# Refining a helical minibinder against VapC

The target was VapC from Gammaproteobacteria, a ribonuclease from a family of bacterial toxins. The site centred on a loop and the helix following it, with the C-terminal tail nearby. Nothing was tested at the bench: the structures and all effects on binding came from computation.

Target sequence: MAETFLVDASFLVPAIRSSHEFHLPCYTFAEDHRDAKWIIPNLAIFEFQATQSRRNRGDNDSREPYRHIYWENAVPYEVGPELTKKAWELDLFNRFDRLKGADLVYACIAKIENVPLVTRDNDFSRYSKEITIINPVTDSDF

Starting binder: MKLSKKEIKKALKKLVQKMHKKVSKAYDKKKKESGGKVSPEEEAMYEKVRRVFVKFYKAVKKQ

The binder had 63 residues and presented two helices to the site. Each design added mutations to the reference, meaning the best binder up to that point, and was compared with it. Residues belong to the binder unless marked as the target's.

## 1. R50→N, V54→A, K58→R

These three mutations in helix 2 left predicted binding about the same. N50 kept the hydrogen bond to target H23 but lost arginine's packing on target Y27, which A54 still touched. R58 retained the contact with target T28 and the salt bridge to target D32, adding another to target E31. The gain and loss may have offset each other, and the starting binder remained the reference.

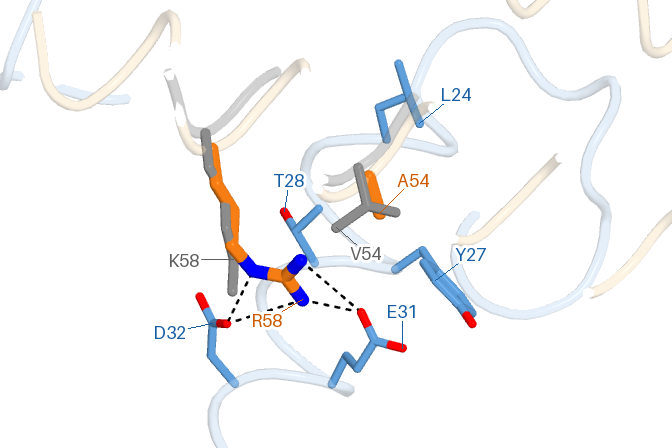
K58→R and V54→A beside target Y27, T28, E31 and D32, with old side chains gray, new ones orange and target residues blue. Here and below, any dashes link polar atoms that lie close in one sampled model; the text counts only contacts that most of the models share.

## 2. K13→V, Q17→Y, K58→E

Predicted binding was weaker with K13→V, Q17→Y and K58→E, and the variant could not be placed reliably. In the reference, K13 lay against target F142 and Q17 against target L24 and P25, both from helix 1. Glutamate at 58 would face the acidic target D32, so repulsion may have contributed.

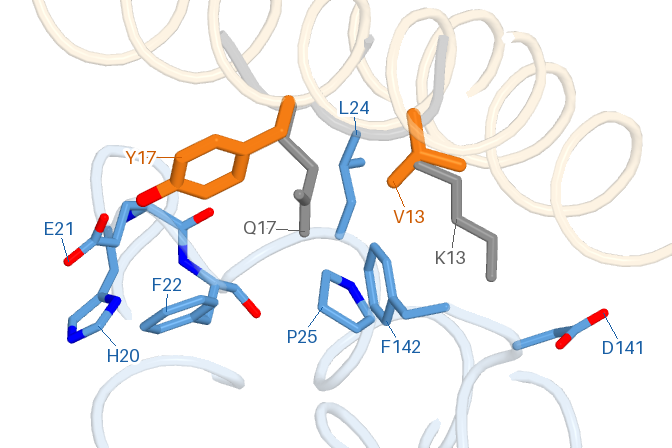
Q17→Y and K13→V laid onto the reference pose, near target L24, P25 and F142.

## 3. K6→F, H20→L, Y57→M

This combination was expected to hurt badly, and its binding mode was uncertain. K6 had hydrogen-bonded to the backbone of target F142, which a phenylalanine side chain cannot do. H20 and Y57 had both rested on target L24, so replacing both rings may have disturbed the middle of the interface.

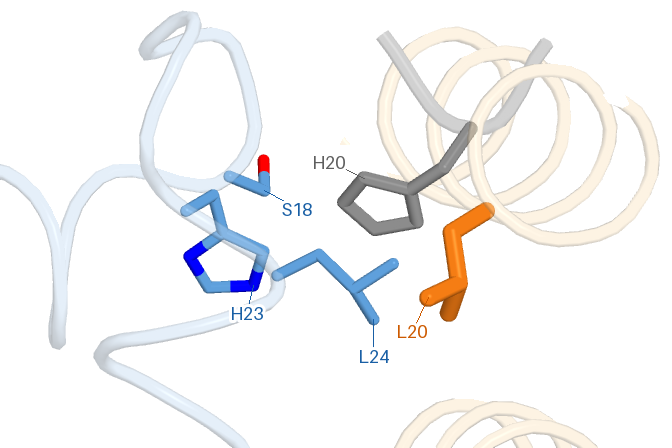
H20→L beside target S18, H23 and L24.

## 4. K13→L, K58→N

Replacing these two lysines weakened predicted binding and left no dependable pose. Asparagine cannot form K58's salt bridge with target D32. Leucine, like valine in design 2, also removed a positive charge near the target's acidic tail. Either loss could have mattered.

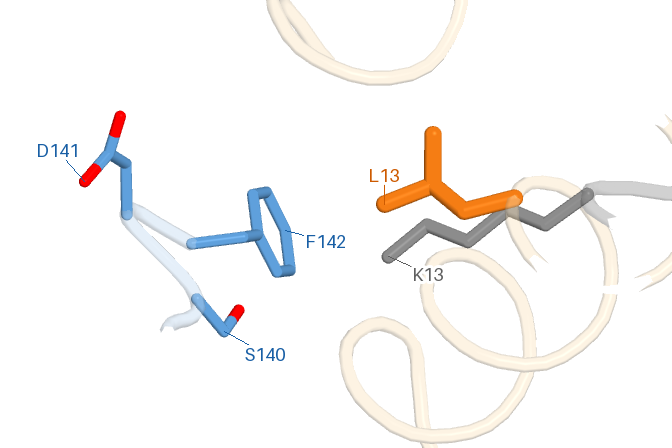
K13→L near target S140, D141 and F142.

## 5. K6→Y, H20→Q, V54→H

Together these mutations were expected to hurt. H20 had fitted against target S18, H23 and L24, while V54 lay on target Y27. The replacements at 6 and 54 were bulkier, but with no trustworthy structure the cause stayed unclear.

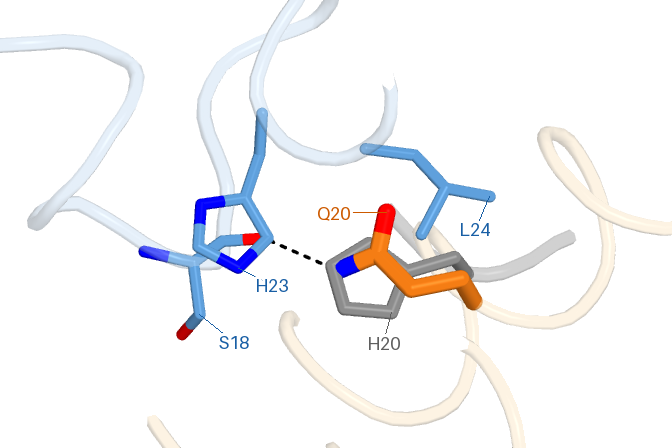
H20→Q beside target S18, H23 and L24.

## 6. R50→E, F53→M, K58→R

Predicted binding came out weaker, again without a settled pose. R58 had been tolerated in design 1, which pointed toward the other two mutations. E50 reversed the charge beside target H23 and Y27, and M53 removed a ring from target L24. Their effects could not be separated.

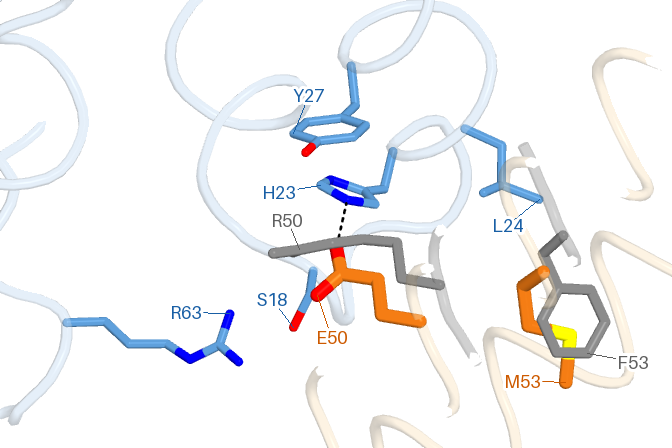
R50→E and F53→M near target H23, L24 and Y27.

## 7. K21→E, F53→H

This pair made little difference to predicted binding, although the binder shifted. Position 21 moved from target E21 to target S18 and S19, possibly to avoid a like charge, and H53 lost F53's contact with target L24. K13 gained hydrogen bonds to target S140 and V16 reached target L24, while S24 lost its hold on target S18 and S19. The reference was unchanged.

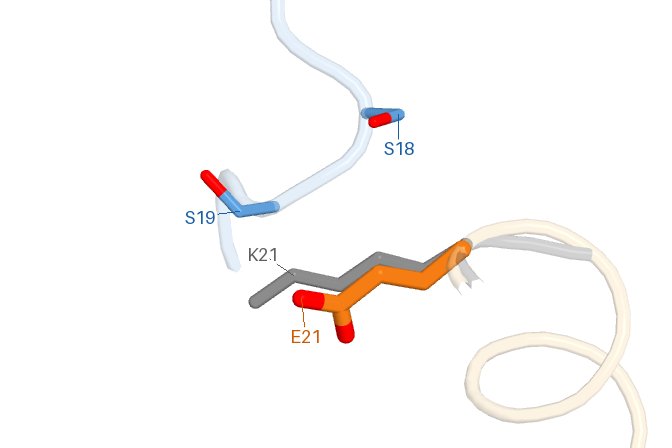
K21→E near target S18 and S19, with the old binder laid onto the new pose.

## 8. H20→T, Y57→I

With these two mutations, predicted binding was much weaker and the pose unresolved. Both replaced a ring with a short, β-branched side chain, a type less suited to helices. As in design 3, both flanks of target L24 changed, and isoleucine may have covered target L24 and P25 less well than tyrosine.

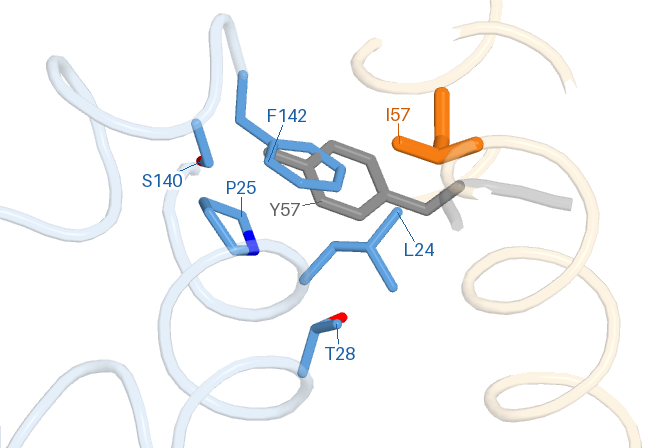
Y57→I beside target L24, P25 and T28.

## 9. H20→F, F53→W, Y57→L

This set was expected to hurt, and no convincing complex emerged. All three original residues had touched target L24. Larger rings at 20 and 53 may have crowded it, while position 57 again lost its aromatic face. Hydrophobicity alone did not seem sufficient here.

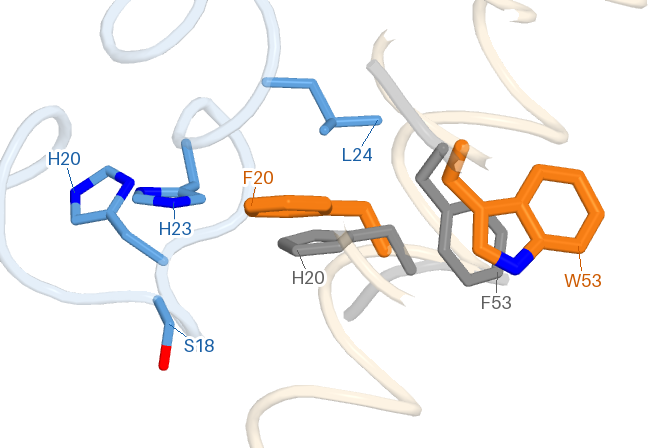
H20→F and F53→W laid onto the reference pose, near target S18, H23 and L24.

## 10. H20→M, R50→H, Y57→F

Predicted binding was stronger, and this design became the reference. M20 packed only on target L24, where histidine had also touched target S18 and H23. H50 preserved both of arginine's interactions, with target H23 and Y27. F57 stayed on target L24 and P25 and additionally reached target T28.

Elsewhere, K13 bonded to the backbone of target S140, V16 met target L24, and S24 added a hydrogen bond to target S18. D28 lost its bond to target S19, and Y46 its packing on target S18. A flexible methionine and a retained ring plausibly suited this nonpolar patch, though no single mutation could be credited.

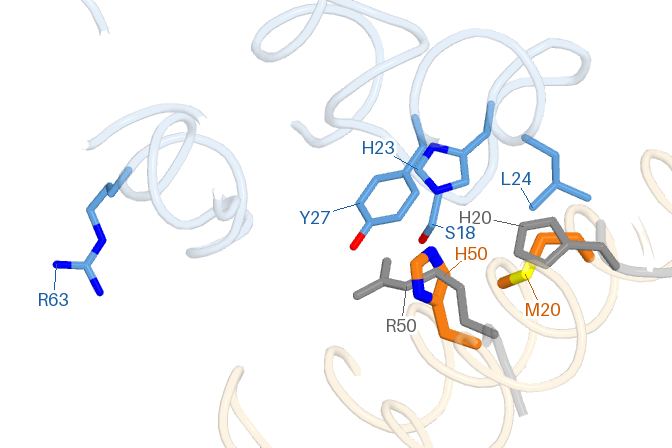
R50→H and H20→M near target H23, L24 and Y27.

## 11. K21→R, F57→W

Predicted binding hardly moved with these larger side chains. W57 covered the same target residues as F57, namely L24, P25 and T28, consistent with a preference for a ring. R21 added target S19 to its contact with target E21, while Q17 came away from target L24. Neither mutation was kept.

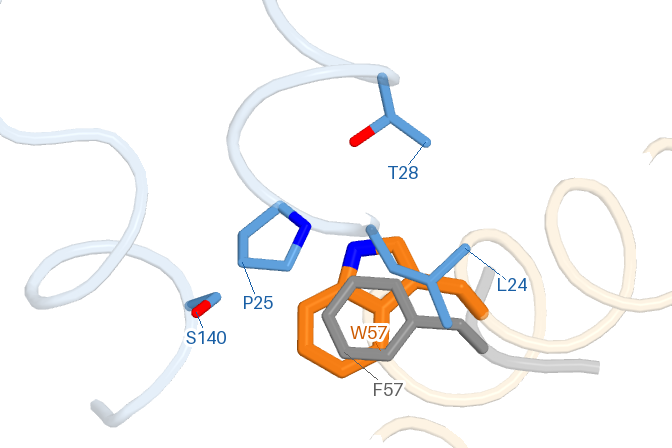
F57→W beside target L24, P25 and T28.

## 12. K21→M, K31→E, E47→R

These mutations were expected neither to help nor to hurt. M21 packed on target E21 as lysine had, suggesting that a positive charge was unnecessary there. E31 gained a hydrogen bond to target S62, but R47 gave up glutamate's salt bridge to target R67, and V16 left target L24. The reference stood.

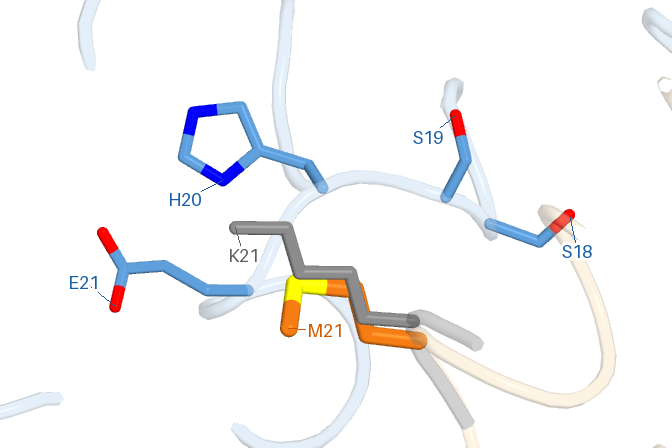
K21→M beside target S19, H20 and E21.

## 13. Q17→M, K21→Q

This pair in helix 1 was expected to help, and both mutations were carried forward. M17 kept the contacts with target L24 and P25 and extended to target F22, a nonpolar cluster that probably suited methionine better than glutamine. Q21 touched target H20 as well as target E21, although V16 lost target L24. Since other mutations at 21 had accompanied little change, M17 was the likelier contributor, but it was not tried alone.

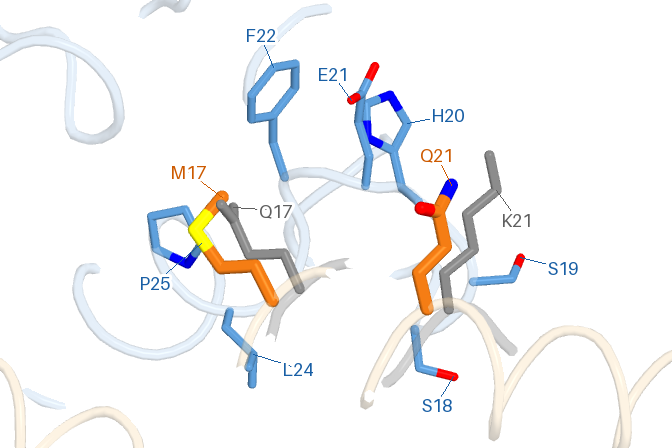
Q17→M and K21→Q near target H20, E21, F22, L24 and P25.

## 14. S24→T, Y46→M, F57→N

Predicted binding became far weaker, with no credible placement on the target. S24 and Y46 had both hydrogen-bonded to target S18. Methionine lacks the hydroxyl, and threonine's extra methyl may have crowded the loop. N57 also substituted a small polar group for the ring over target L24, P25 and T28, so two parts of the interface were probably disturbed at once.

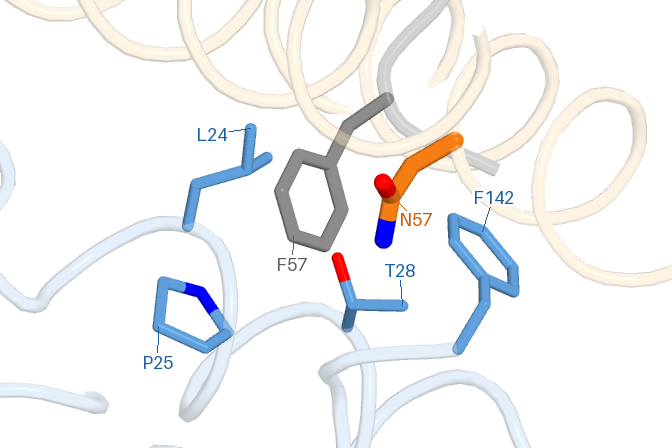
F57→N beside target L24, P25 and T28.

## 15. K25→R, E43→Q, K58→T

These mutations had no clear effect on predicted binding and were not retained. Position 25 only grazed target S19 before and after, and Q43 lost a marginal contact with target R67. T58 gave up salt bridges to target E31 and D32 and scarcely reached target T28. Those bridges therefore seemed dispensable, making the loss of K13 a stronger suspect in designs 2 and 4.

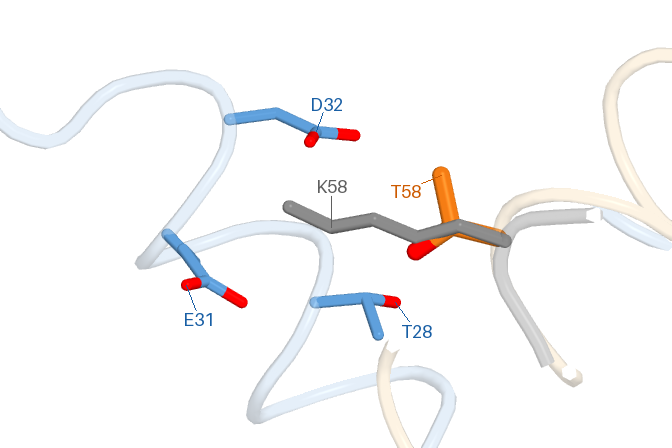
K58→T near target T28, E31 and D32.

## 16. K14→R, G36→N, F53→L

Stronger binding was predicted for this design, which became the reference. K14 had made no lasting contact, whereas R14 hydrogen-bonded to the backbone of target D141 and lay against target F142. N36, in the binder's loop, brushed target N60 and D61, and L53 touched target L24 as lightly as F53 had. M17 gained target D141 and M20 gained target H23, while Q21 lost target H20. Arginine's reach to the tail offered a plausible explanation, though its effect was not isolated.

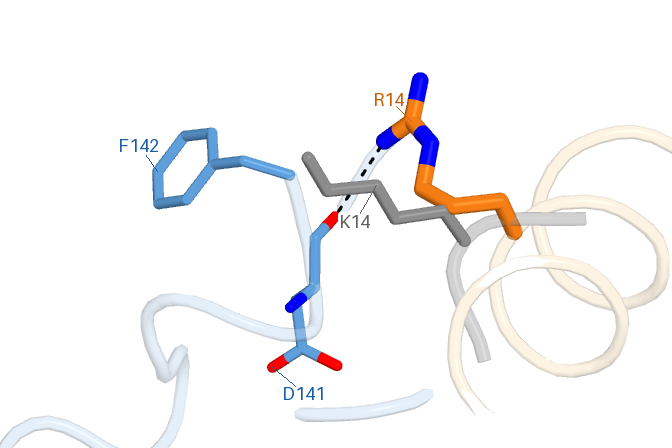
K14→R beside target D141 and F142.

## What the predictions favored

Design 16 was the best overall, with a confidently modelled interface and much stronger predicted binding than the starting binder. It carried K14→R, Q17→M, H20→M, K21→Q, G36→N, R50→H, F53→L and Y57→F.

Final binder: MKLSKKEIKKALKRLVMKMMQKVSKAYDKKKKESGNKVSPEEEAMYEKVHRVLVKFFKAVKKQ

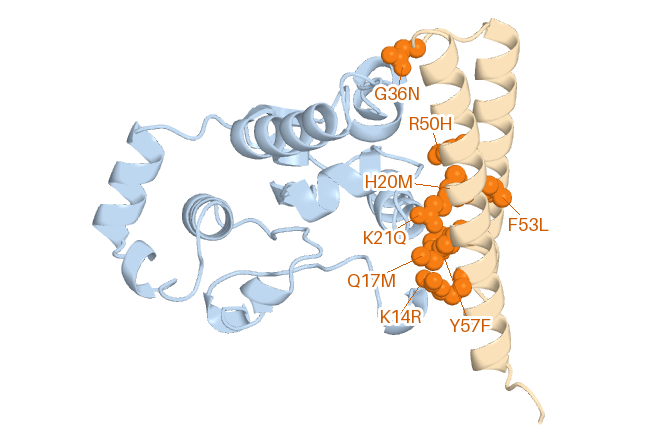
The final complex, with the target pale blue, the binder pale orange and side chains differing from the start shown as orange spheres.

The predictions favored nonpolar cover around target L24 and P25, from methionines at 17 and 20 and an aromatic ring at 57. Around that core, they favored long, basic side chains at 13 and 14 for the target's tail, where K13 finally formed a salt bridge with target D141. Hydroxyls at 24 and 46 suited target S18, and a hydrogen-bonding residue such as histidine at 50 suited target H23. Positions 21, 53 and 58 appeared more tolerant.

The mutations to avoid were non-aromatic residues at 57, aliphatic residues at 13, and leucine, glutamine, threonine or phenylalanine at 20. Each appeared only in designs with weaker predicted binding, but always alongside other mutations, so these preferences remained inferences.